# Designing a minibinder against a RelE/ParE family toxin

The target is a RelE/ParE family toxin from a type II toxin-antitoxin system in the DPANN group; the chain shown may be only one domain of it. In such systems, an antitoxin protein normally keeps the toxin in check.

Target sequence: MFQVVLGPAARRFLKKCETEIYGRMMEKIKQLCADPFPPDLKRVVGRKEKVFRVRVGDYRILYLVFYDKNELLIADIDKRSRAY

The site is mostly a face of β-strands. Val5, Val51, Leu62, Leu64, Phe66 and Leu73 give it a greasy middle, and charge surrounds them: Arg11, Arg47, Lys50, Arg53 and Lys69 on the positive side, Glu71, Asp76 and Asp78 on the negative.

The binder is a 91-residue minibinder that meets this face with helix 1, helix 3 and the loop before helix 1.

Starting binder sequence: GQQEEEDEEDLGDISMRELIRIMKAFAREMLEEELSELLSKEDRRRLYRIIDRLDELADREDIDSEEGVSEFWSLIREAMDIRSEARRRAQ

Co-folded model of the target and the binder:
């Protein structure tokens, strides 16, 4: 399906995170490679339709889809910063 | 904390300014850490230029225009190519 490119921020997160979190992120990334479009794709706004952000527990994954190159760039993995 | 924030789950509302900031960090980390010893002088020059262009895009009012979005993607594609080539040389 799509080939994964892990950006530096995503790689650093994966190197430091706990084993359980690592497994969940990698499983989600594998799912995105097979189907990069999230199930609740309600609003694809303008020319940004190739950029997505999905949730995995308390974390979110930001990724970019390069359809012409068949590549999925995992740009960032971050913990959700929420109101208390 | 109740679910009063739906914007965090709206994948189509990521701002171009937020994207630019993240991708600047991507390019800067290539320069300063992951690839710092692997990049050629020319590659470093290109990455600095990419960062500078991303800064300029972040200040433009027409960032969401077809031209602004197209330039953003071109810059990111170039950065990814530089990264892939440098990592391949290290293998």
């Amino acid at each position: 399906m799509f080939q994964v490119v892990l950006g530096p921020a995503a790689r650093r997160f994966l190197k430091k995170c706990e084993t359980e979190i690592y497994g969940r992120m990698m499983e989600k990334i594998k799912q995105l490679c097979a189907d990069p479009f999230p199930p609740d794709l309600k609003r694809v706004v303008g020319r940004k339709e190739k950029v997505f952000r999905v949730r995995v527990g308390d974390y979110r994954i930001l990724y970019l889809v390069f359809y012409d190159k068949n590549e999925l760039l995992i740009a960032d993995i971050d913990k959700r910063s929420r109101a208390y | 904390g109740q679910q009063e924030e739906e914007d965090e789950e709206d994948l189509g509302d990521i701002s171009m300014r937020e994207l630019i900031r993240i991708m600047k960090a991507f390019a800067r980390e290539m320069l300063e850490e992951e690839l710092s010893e692997l990049l050629s002088k020319e590659d470093r020059r290109r990455l600095y230029r990419i960062i500078d262009r991303l800064d300029e895009l972040a200040d433009r009012e027409d960032i969401d225009s077809e031209e602004g979005v197209s330039e953003f993607w071109s810059l990111i594609r170039e950065a990814m190519d530089i990264r892939s080539e440098a990592r391949r040389r290290a293998q």

Structures and binding outcomes alike are computed here; nothing was measured. Each design is compared with the reference, meaning the best design so far.

1. This design puts aspartate in place of Ile14 on helix 1 and asparagine in place of Trp73 on helix 3. Against the reference, it is predicted to be about equivalent, so the reference stays. Ile14 packs against the target's Arg53 and Leu62, and Trp73 covers Lys50, Val51, Leu64 and Phe66. Both replacements lose steady contact as the binder shifts in its modelled pose. The lost contacts alone would suggest a penalty, so they do not explain the result.

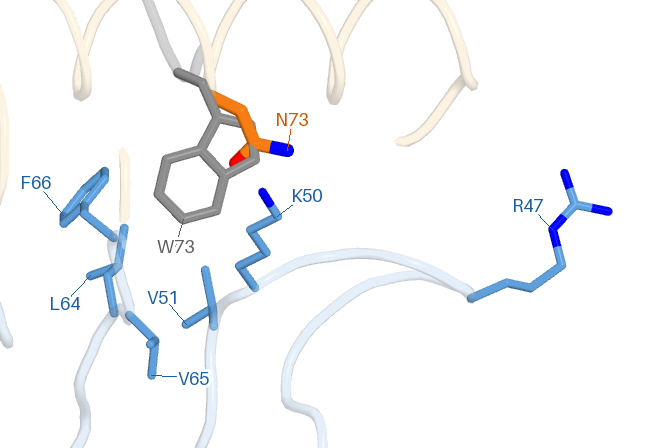
Asparagine (orange) in place of the binder's Trp73 (gray), with the target's Arg47, Lys50, Val51, Leu64, Val65 and Phe66 in blue. In every panel, a dashed line is a polar contact in that particular model; the text goes by what most predictions agree on, which may be fewer bonds.

2. Here histidine stands in place of Leu19 on helix 1, with methionine in place of Glu66 and asparagine in place of Arg87 on helix 3. Together, these substitutions probably leave the binder holding the target far less tightly, and the reference stays. Leu19 rests on the target's Val51, Glu66 only grazes Arg47, and Arg87 sits near Arg11, a like charge. The model finds no reliable placement for the variant, so there are no new contacts to read. Histidine's greater polarity may suit the spot beside Val51 poorly, but the three changes cannot be separated.

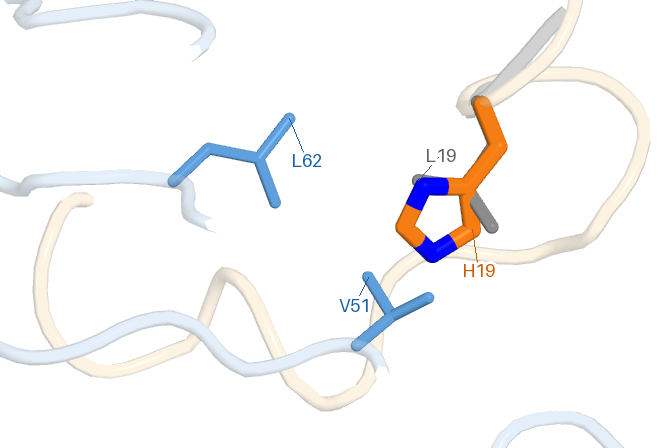
Histidine in place of the binder's Leu19, laid onto the earlier design's pose, near the target's Val51 and Leu62.

3. On helix 1, arginine goes in place of Leu19 and methionine in place of Phe26; on helix 3, asparagine goes in place of Asp81. With all three in the binder, it is likely a far poorer one than the reference, which is kept. Leu19 packs on the target's Val51, Phe26 covers Gly7 and Pro8, and Asp81 pairs with the oppositely charged Lys69. Again the variant has no dependable modelled pose. One plausible cost is placing arginine's charge against greasy Val51, though the others may contribute.

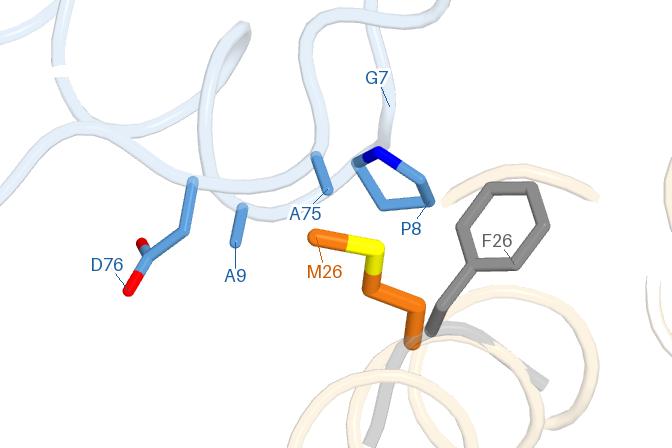
Methionine in place of the binder's Phe26, laid onto the earlier design's pose, near the target's Gly7, Pro8, Ala9, Ala75 and Asp76.

4. A single substitution in the loop before helix 1: tryptophan in place of Glu8. The variant's engagement with the target likely intensifies, and it becomes the new reference. Glu8 has no steady contact. Trp8 packs on the target's Leu32, Phe37, Pro38, Pro39, Phe52 and Val54, and hydrogen-bonds to Tyr63. The binder also shifts, and its neighboring Asp7 and Glu9 gain bonds to Arg55 and Arg53. A large aromatic side chain probably suits this cluster of proline and greasy residues better than a charged one.

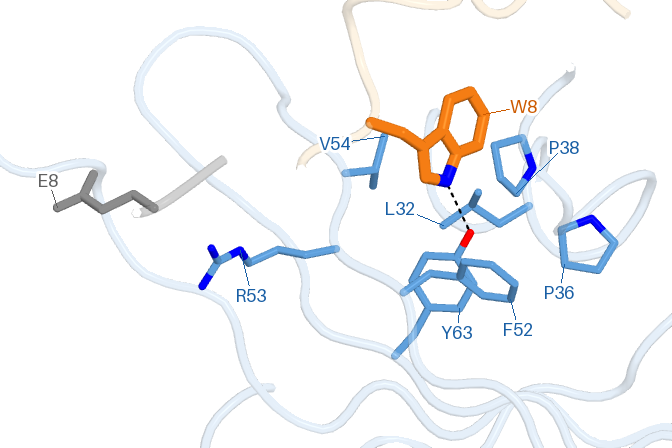
Tryptophan in place of the binder's Glu8, with the old binder laid onto the new pose, near the target's Leu32, Pro36, Pro38, Phe52, Arg53, Val54 and Tyr63.

5. This design has glutamate in place of Gly12 and leucine in place of Ile22, both on helix 1, and arginine in place of Ser84 on helix 3. Should these be made, recognition of the target is expected to improve greatly, and all three carry forward. Glu12 makes no steady contact. Leu22 moves from the target's Ala75 to Asp76, while Arg84 replaces a hydrogen bond to Glu71 with a salt bridge, despite lying near Lys69. Elsewhere, Ile14 gains packing on Val51 and Phe52. Arg84's opposite charge to Glu71 may help, but no single change can claim the gain.

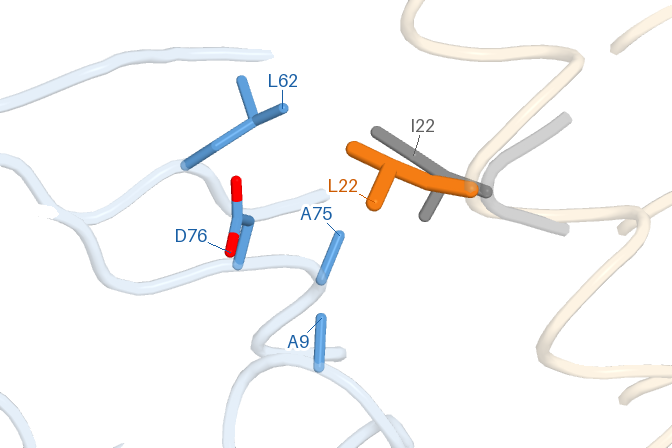
Leucine in place of the binder's Ile22, near the target's Ala9, Leu62, Ala75 and Asp76.

6. Next, on helix 1, valine in place of Met23. Against the reference, the prediction is about equivalent; the reference stays. Met23 packs on the target's Leu73, and the shorter Val23 loses steady contact. Two binder neighbors appear to cover the gap: Leu22 picks up Ala75, and Ile76 picks up Leu73. That may be why the loss costs so little.

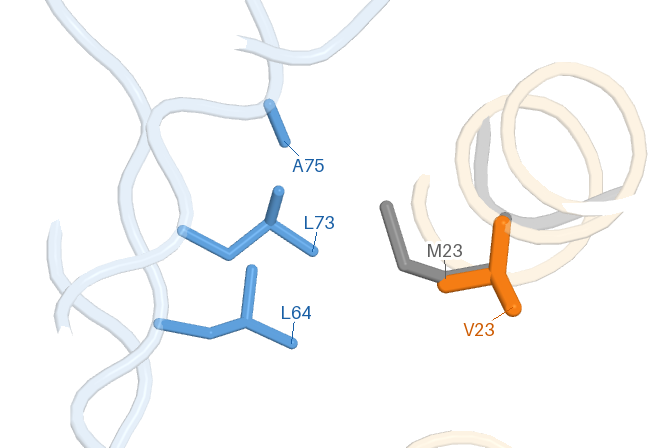
Valine in place of the binder's Met23, near the target's Leu64, Leu73 and Ala75.

7. This one tests phenylalanine in place of Leu19 on helix 1, with nothing else changed. Probably, it leaves the binder holding the target less tightly, so the reference stays. Both side chains pack on the target's Val51 and Leu62. Around them, however, Ile14 loses Val51 and Phe52, and Asp13 trades a backbone hydrogen bond to Arg53 for a salt bridge with it. The position stays greasy, so the likelier problem is phenylalanine's bulk.

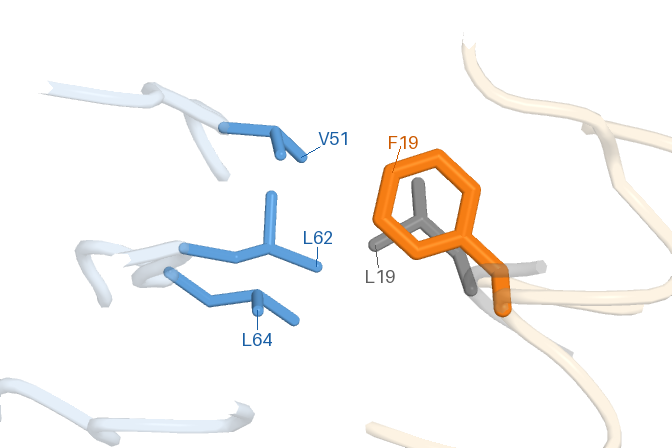
Phenylalanine in place of the binder's Leu19, near the target's Val51, Leu62 and Leu64.

8. Two acidic substitutions: aspartate in place of Glu9 in the loop, and aspartate in place of Leu19 on helix 1. With both in the binder, it is likely far poorer than the reference, which stays. Glu9 has salt bridges with the target's Arg53 and Arg60; Asp9 has one, with Arg55. Asp19 still touches Val51 and pairs with Arg53, but gives up Leu62. A charged side chain probably covers this greasy patch poorly, even with an arginine nearby, though Asp9 may share the blame.

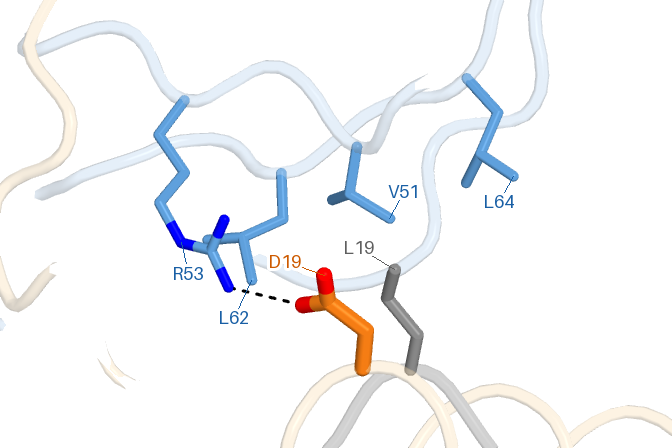
Aspartate in place of the binder's Leu19, near the target's Val51, Arg53, Leu62 and Leu64.

9. In the loop, isoleucine goes in place of Trp8 and tryptophan in place of Glu9; on helix 3, phenylalanine goes in place of Met80. The variant's engagement with the target likely fades, and the reference stays. Trp9 takes over all of Trp8's contacts: the target's Pro38, Pro39, Phe52, Val54 and Tyr63. Phe80 also keeps Met80's contacts. What disappears is Glu9's pairing with Arg53 and Arg60, and losing that negative charge may account for part of the decline.

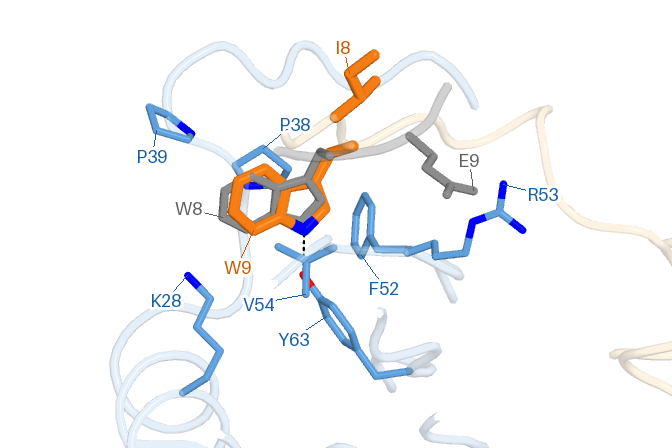
Isoleucine in place of the binder's Trp8 and tryptophan in place of Glu9, near the target's Lys28, Pro38, Pro39, Phe52, Arg53, Val54 and Tyr63.

10. Glutamate returns in place of Trp8 in the loop, with tyrosine in place of Arg77 and serine in place of Arg84 on helix 3. Should these be made, recognition of the target is expected to deteriorate; the reference stays. Glu8 has no steady contact, so the packing around the target's Pro38 and Pro39 is gone. Tyr77 packs on Phe66 and still bonds to Asp68, while Ser84 keeps only a hydrogen bond to Glu71. The loss of Trp8's aromatic surface may matter, but the design does not isolate it.

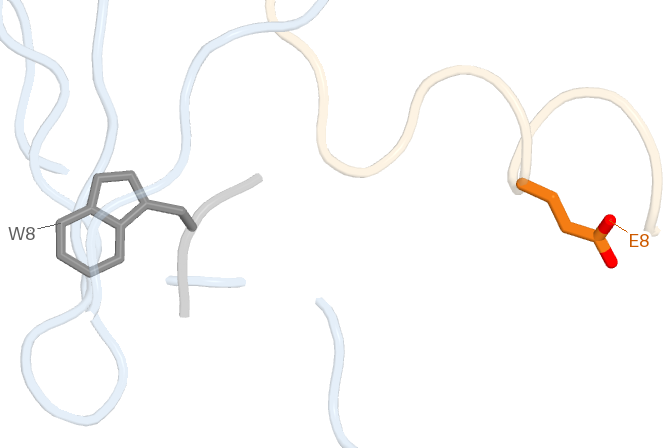
Glutamate in place of the binder's Trp8, with the old binder laid onto the new pose and no target residue close enough to be drawn.

11. Proline stands in place of Asp13 on helix 1, with leucine in place of Ser70 and tyrosine in place of Met80 on helix 3. Against the reference, the prediction is far weaker, and the reference stays. Asp13 offers a backbone hydrogen bond to the target's Arg53, Ser70 only brushes Arg47, and Met80 packs on Val5, Phe66, Glu71 and Leu73. No trustworthy pose emerges for the variant. A bulky, rigid ring may fit worse than methionine's flexible chain, but any of the three could be at fault.

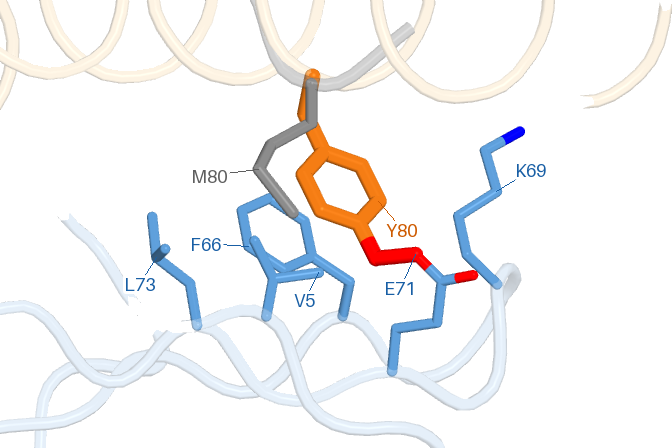
Tyrosine in place of the binder's Met80, near the target's Val5, Phe66, Lys69, Glu71 and Leu73.

12. Two phenylalanines arrive: one in place of Glu5 in the loop, one in place of Arg77 on helix 3. Probably, they leave the binder holding the target about as tightly as before, and the reference stays. Phe5 loses Glu5's contact with the target's Pro39. Phe77 gives up salt bridges with Glu49 and Asp68 and packs on Phe66 instead. Greasy packing may offset the lost charge pairs.

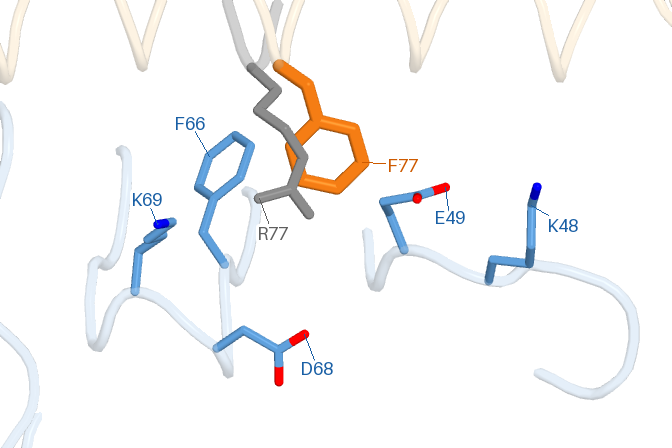
Phenylalanine in place of the binder's Arg77, near the target's Lys48, Glu49, Phe66, Asp68 and Lys69.

13. This design has aspartate in place of Glu9 in the loop and proline in place of Asp81 on helix 3. With both in the binder, it is likely poorer than the reference, which stays. Asp9 keeps its bonds with the target's Arg53 but loses the salt bridge to Arg60, perhaps because its side chain is shorter. Asp81 only grazes Lys69, and Pro81 makes no steady contact. The two effects remain tangled.

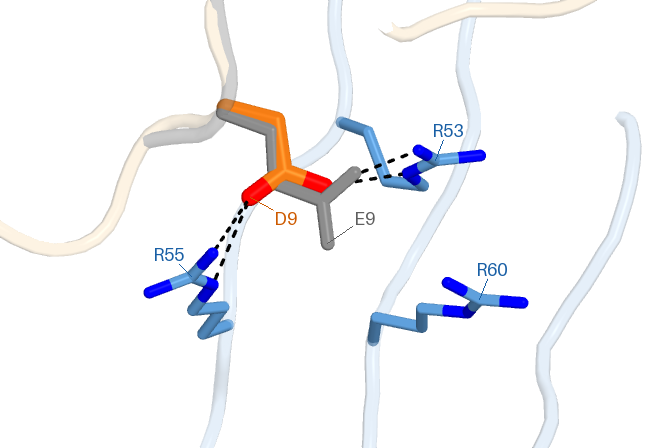
Aspartate in place of the binder's Glu9, near the target's Arg53, Arg55 and Arg60.

14. Arginine goes in place of Asp7 in the loop and tryptophan in place of Leu19 on helix 1. The variant's engagement with the target likely fades badly, so the reference stays. Arg7 loses a backbone-to-backbone hydrogen bond with the target's Arg55. Trp19 actually reaches more residues, adding Leu64 and Ala75 to Val51 and Leu62, but the binder shifts and Trp8 loses its bond to Tyr63. Tryptophan's size may force that shift, although Arg7 could also contribute.

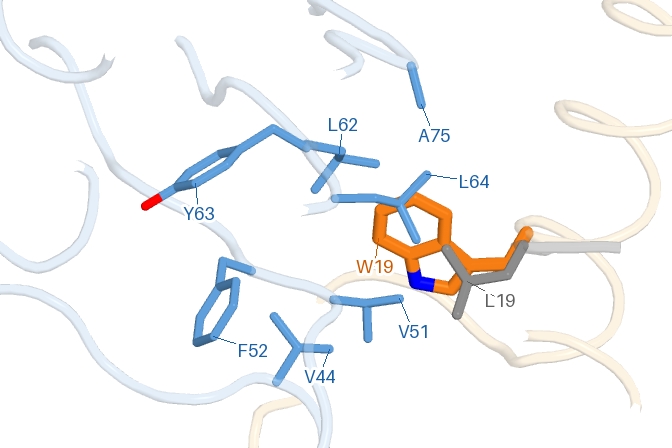
Tryptophan in place of the binder's Leu19, near the target's Val44, Val51, Phe52, Leu62, Tyr63, Leu64 and Ala75.

15. Four changes come together: isoleucine in place of Gln2 and valine in place of Asp7 in the loop, serine in place of Leu19 on helix 1, and tyrosine in place of Trp73 on helix 3. Should they be made, recognition of the target is expected to deteriorate severely; the reference stays. Ser19 bonds to the backbone of the target's Val51 but loses Leu62. Tyr73 bonds to the backbone of Lys50 but no longer packs on Val51. Val7 loses the bond to Arg55, and residue 2 has no steady contact either way. Smaller, more polar side chains probably cover the greasy face less well.

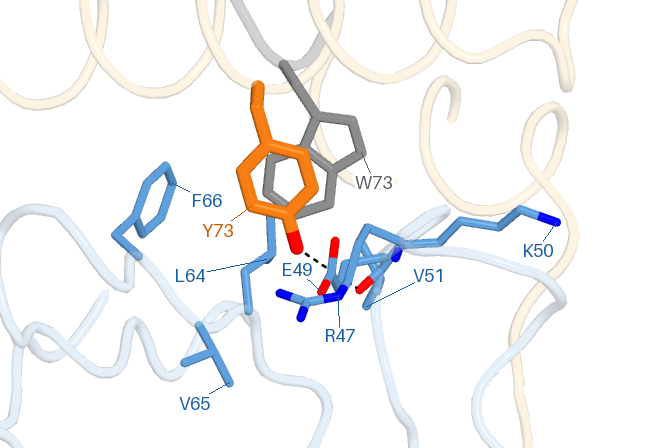
Tyrosine in place of the binder's Trp73, near the target's Arg47, Glu49, Lys50, Val51, Leu64, Val65 and Phe66.

16. Now a lone loop substitution, serine in place of Asp7. Against the reference, it is predicted to be about equivalent, and the reference stays. The hydrogen bond with the target's Arg55 runs backbone to backbone and survives. Since Asp7's side chain makes no recorded contact of its own, its charge is probably dispensable.

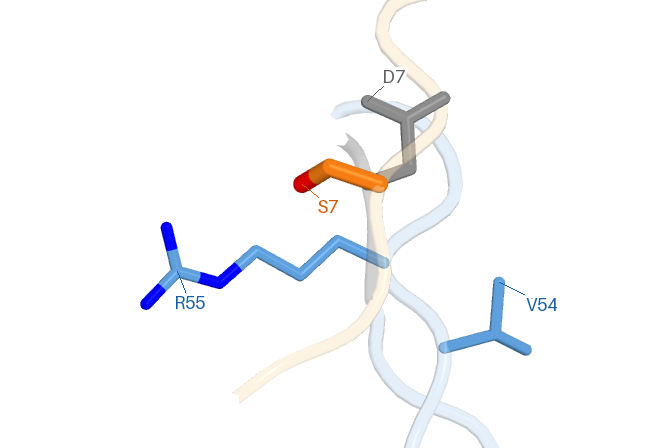
Serine in place of the binder's Asp7, near the target's Val54 and Arg55.

17. Asparagine goes in place of Glu6 in the loop and aspartate in place of Glu29 on helix 1. Probably, the pair leaves the binder holding the target more tightly, and both carry forward in a new reference. Glu6 barely meets the target's Arg55, whereas Asn6 gives it a backbone hydrogen bond. Asp29 keeps Glu29's packing on Pro8 and salt bridge with Arg11. Leu11 and Met23 also gain Phe52 and Leu64. These small gains fit the result, but do not show which substitution matters.

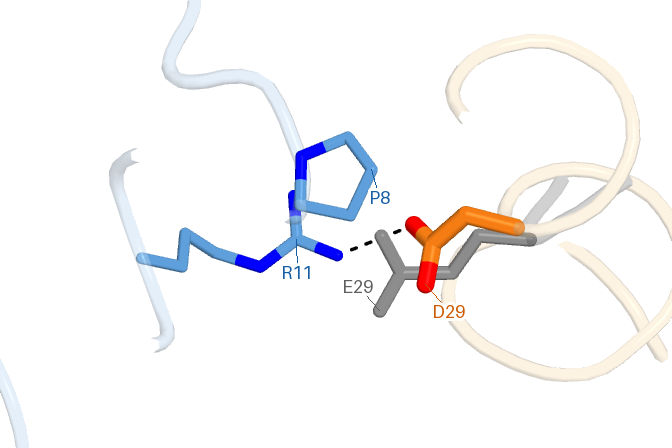
Aspartate in place of the binder's Glu29, near the target's Pro8 and Arg11.

18. On helix 1, methionine goes in place of Ser15 and arginine in place of Glu18; on helix 3, alanine goes in place of Ser70 and tryptophan in place of Phe72. With all four in the binder, it is likely a better one than the reference, and they carry forward. Ser15 is idle, while Met15 packs on the target's Val44 and Val45. Glu18 pairs with Arg53 but sits near Asp76; Arg18 pairs with both Asp76 and Asp78. Trp72 packs on Val51 and Leu64, which Phe72 hardly reaches, and Ala70 just grazes Glu49. The pose shifts, costing loop contacts with Arg55 and Pro38. Better charge matching at position 18 may help, but the credit is shared.

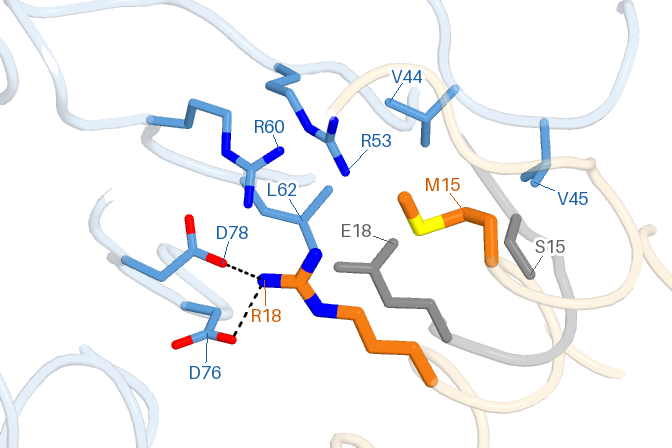
Arginine in place of the binder's Glu18 and methionine in place of Ser15, near the target's Val44, Val45, Arg53, Arg60, Leu62, Asp76 and Asp78.

This last design is the overall best, predicted to bind far better than the starting one.

Final binder sequence: GQQEENDWEDLEDIMMRRLIRLMKAFARDMLEEELSELLSKEDRRRLYRIIDRLDELADREDIDSEEGVAEWWSLIREAMDIRREARRRAQ

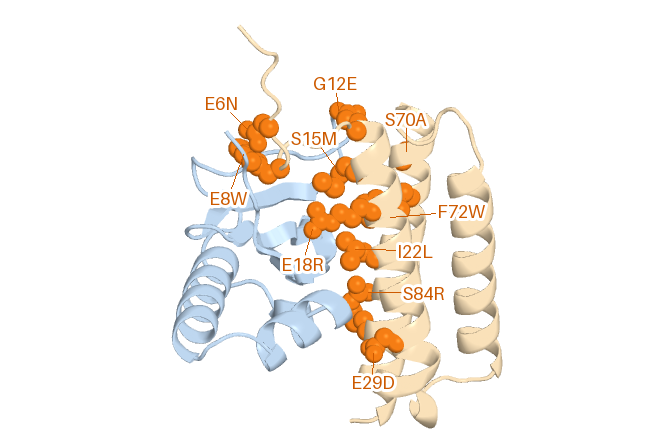
The whole final complex, with the target in pale blue, the binder in pale orange and the side chains that differ from the start as orange spheres.

## What this target wants from a binder

The predictions favor a greasy core flanked by matched charges. On helix 1, position 19 is the clearest case: keep leucine, which packs on the target's Val45, Val51 and Leu62 in the final design. Phenylalanine alone is predicted to weaken binding, and every design with a polar, charged or larger side chain there also does worse, though always alongside other changes. Phe26 and Met80 look worth keeping on similar but less certain evidence.

Trp72 and Trp73 cover Val51 and Leu64 from helix 3. Trp73's importance is unsettled, since asparagine there came out about even in the starting design. Tryptophan at position 8 helps on its own when introduced, though in the final pose it touches only Arg60.

For charge, the predictions favor an acid at positions 9 and 29, facing Lys42 and Arg11, and arginine at 18 and 84, facing Asp76, Asp78 and Glu71. At position 9, glutamate looks safer than aspartate. Positions 7, 23 and 77 tolerate some change: serine, valine and phenylalanine respectively cost little, the last tested alongside another substitution.

What to avoid, above all, is charge or excess bulk at position 19, and giving up acidic contacts with the target's arginines for more greasy surface.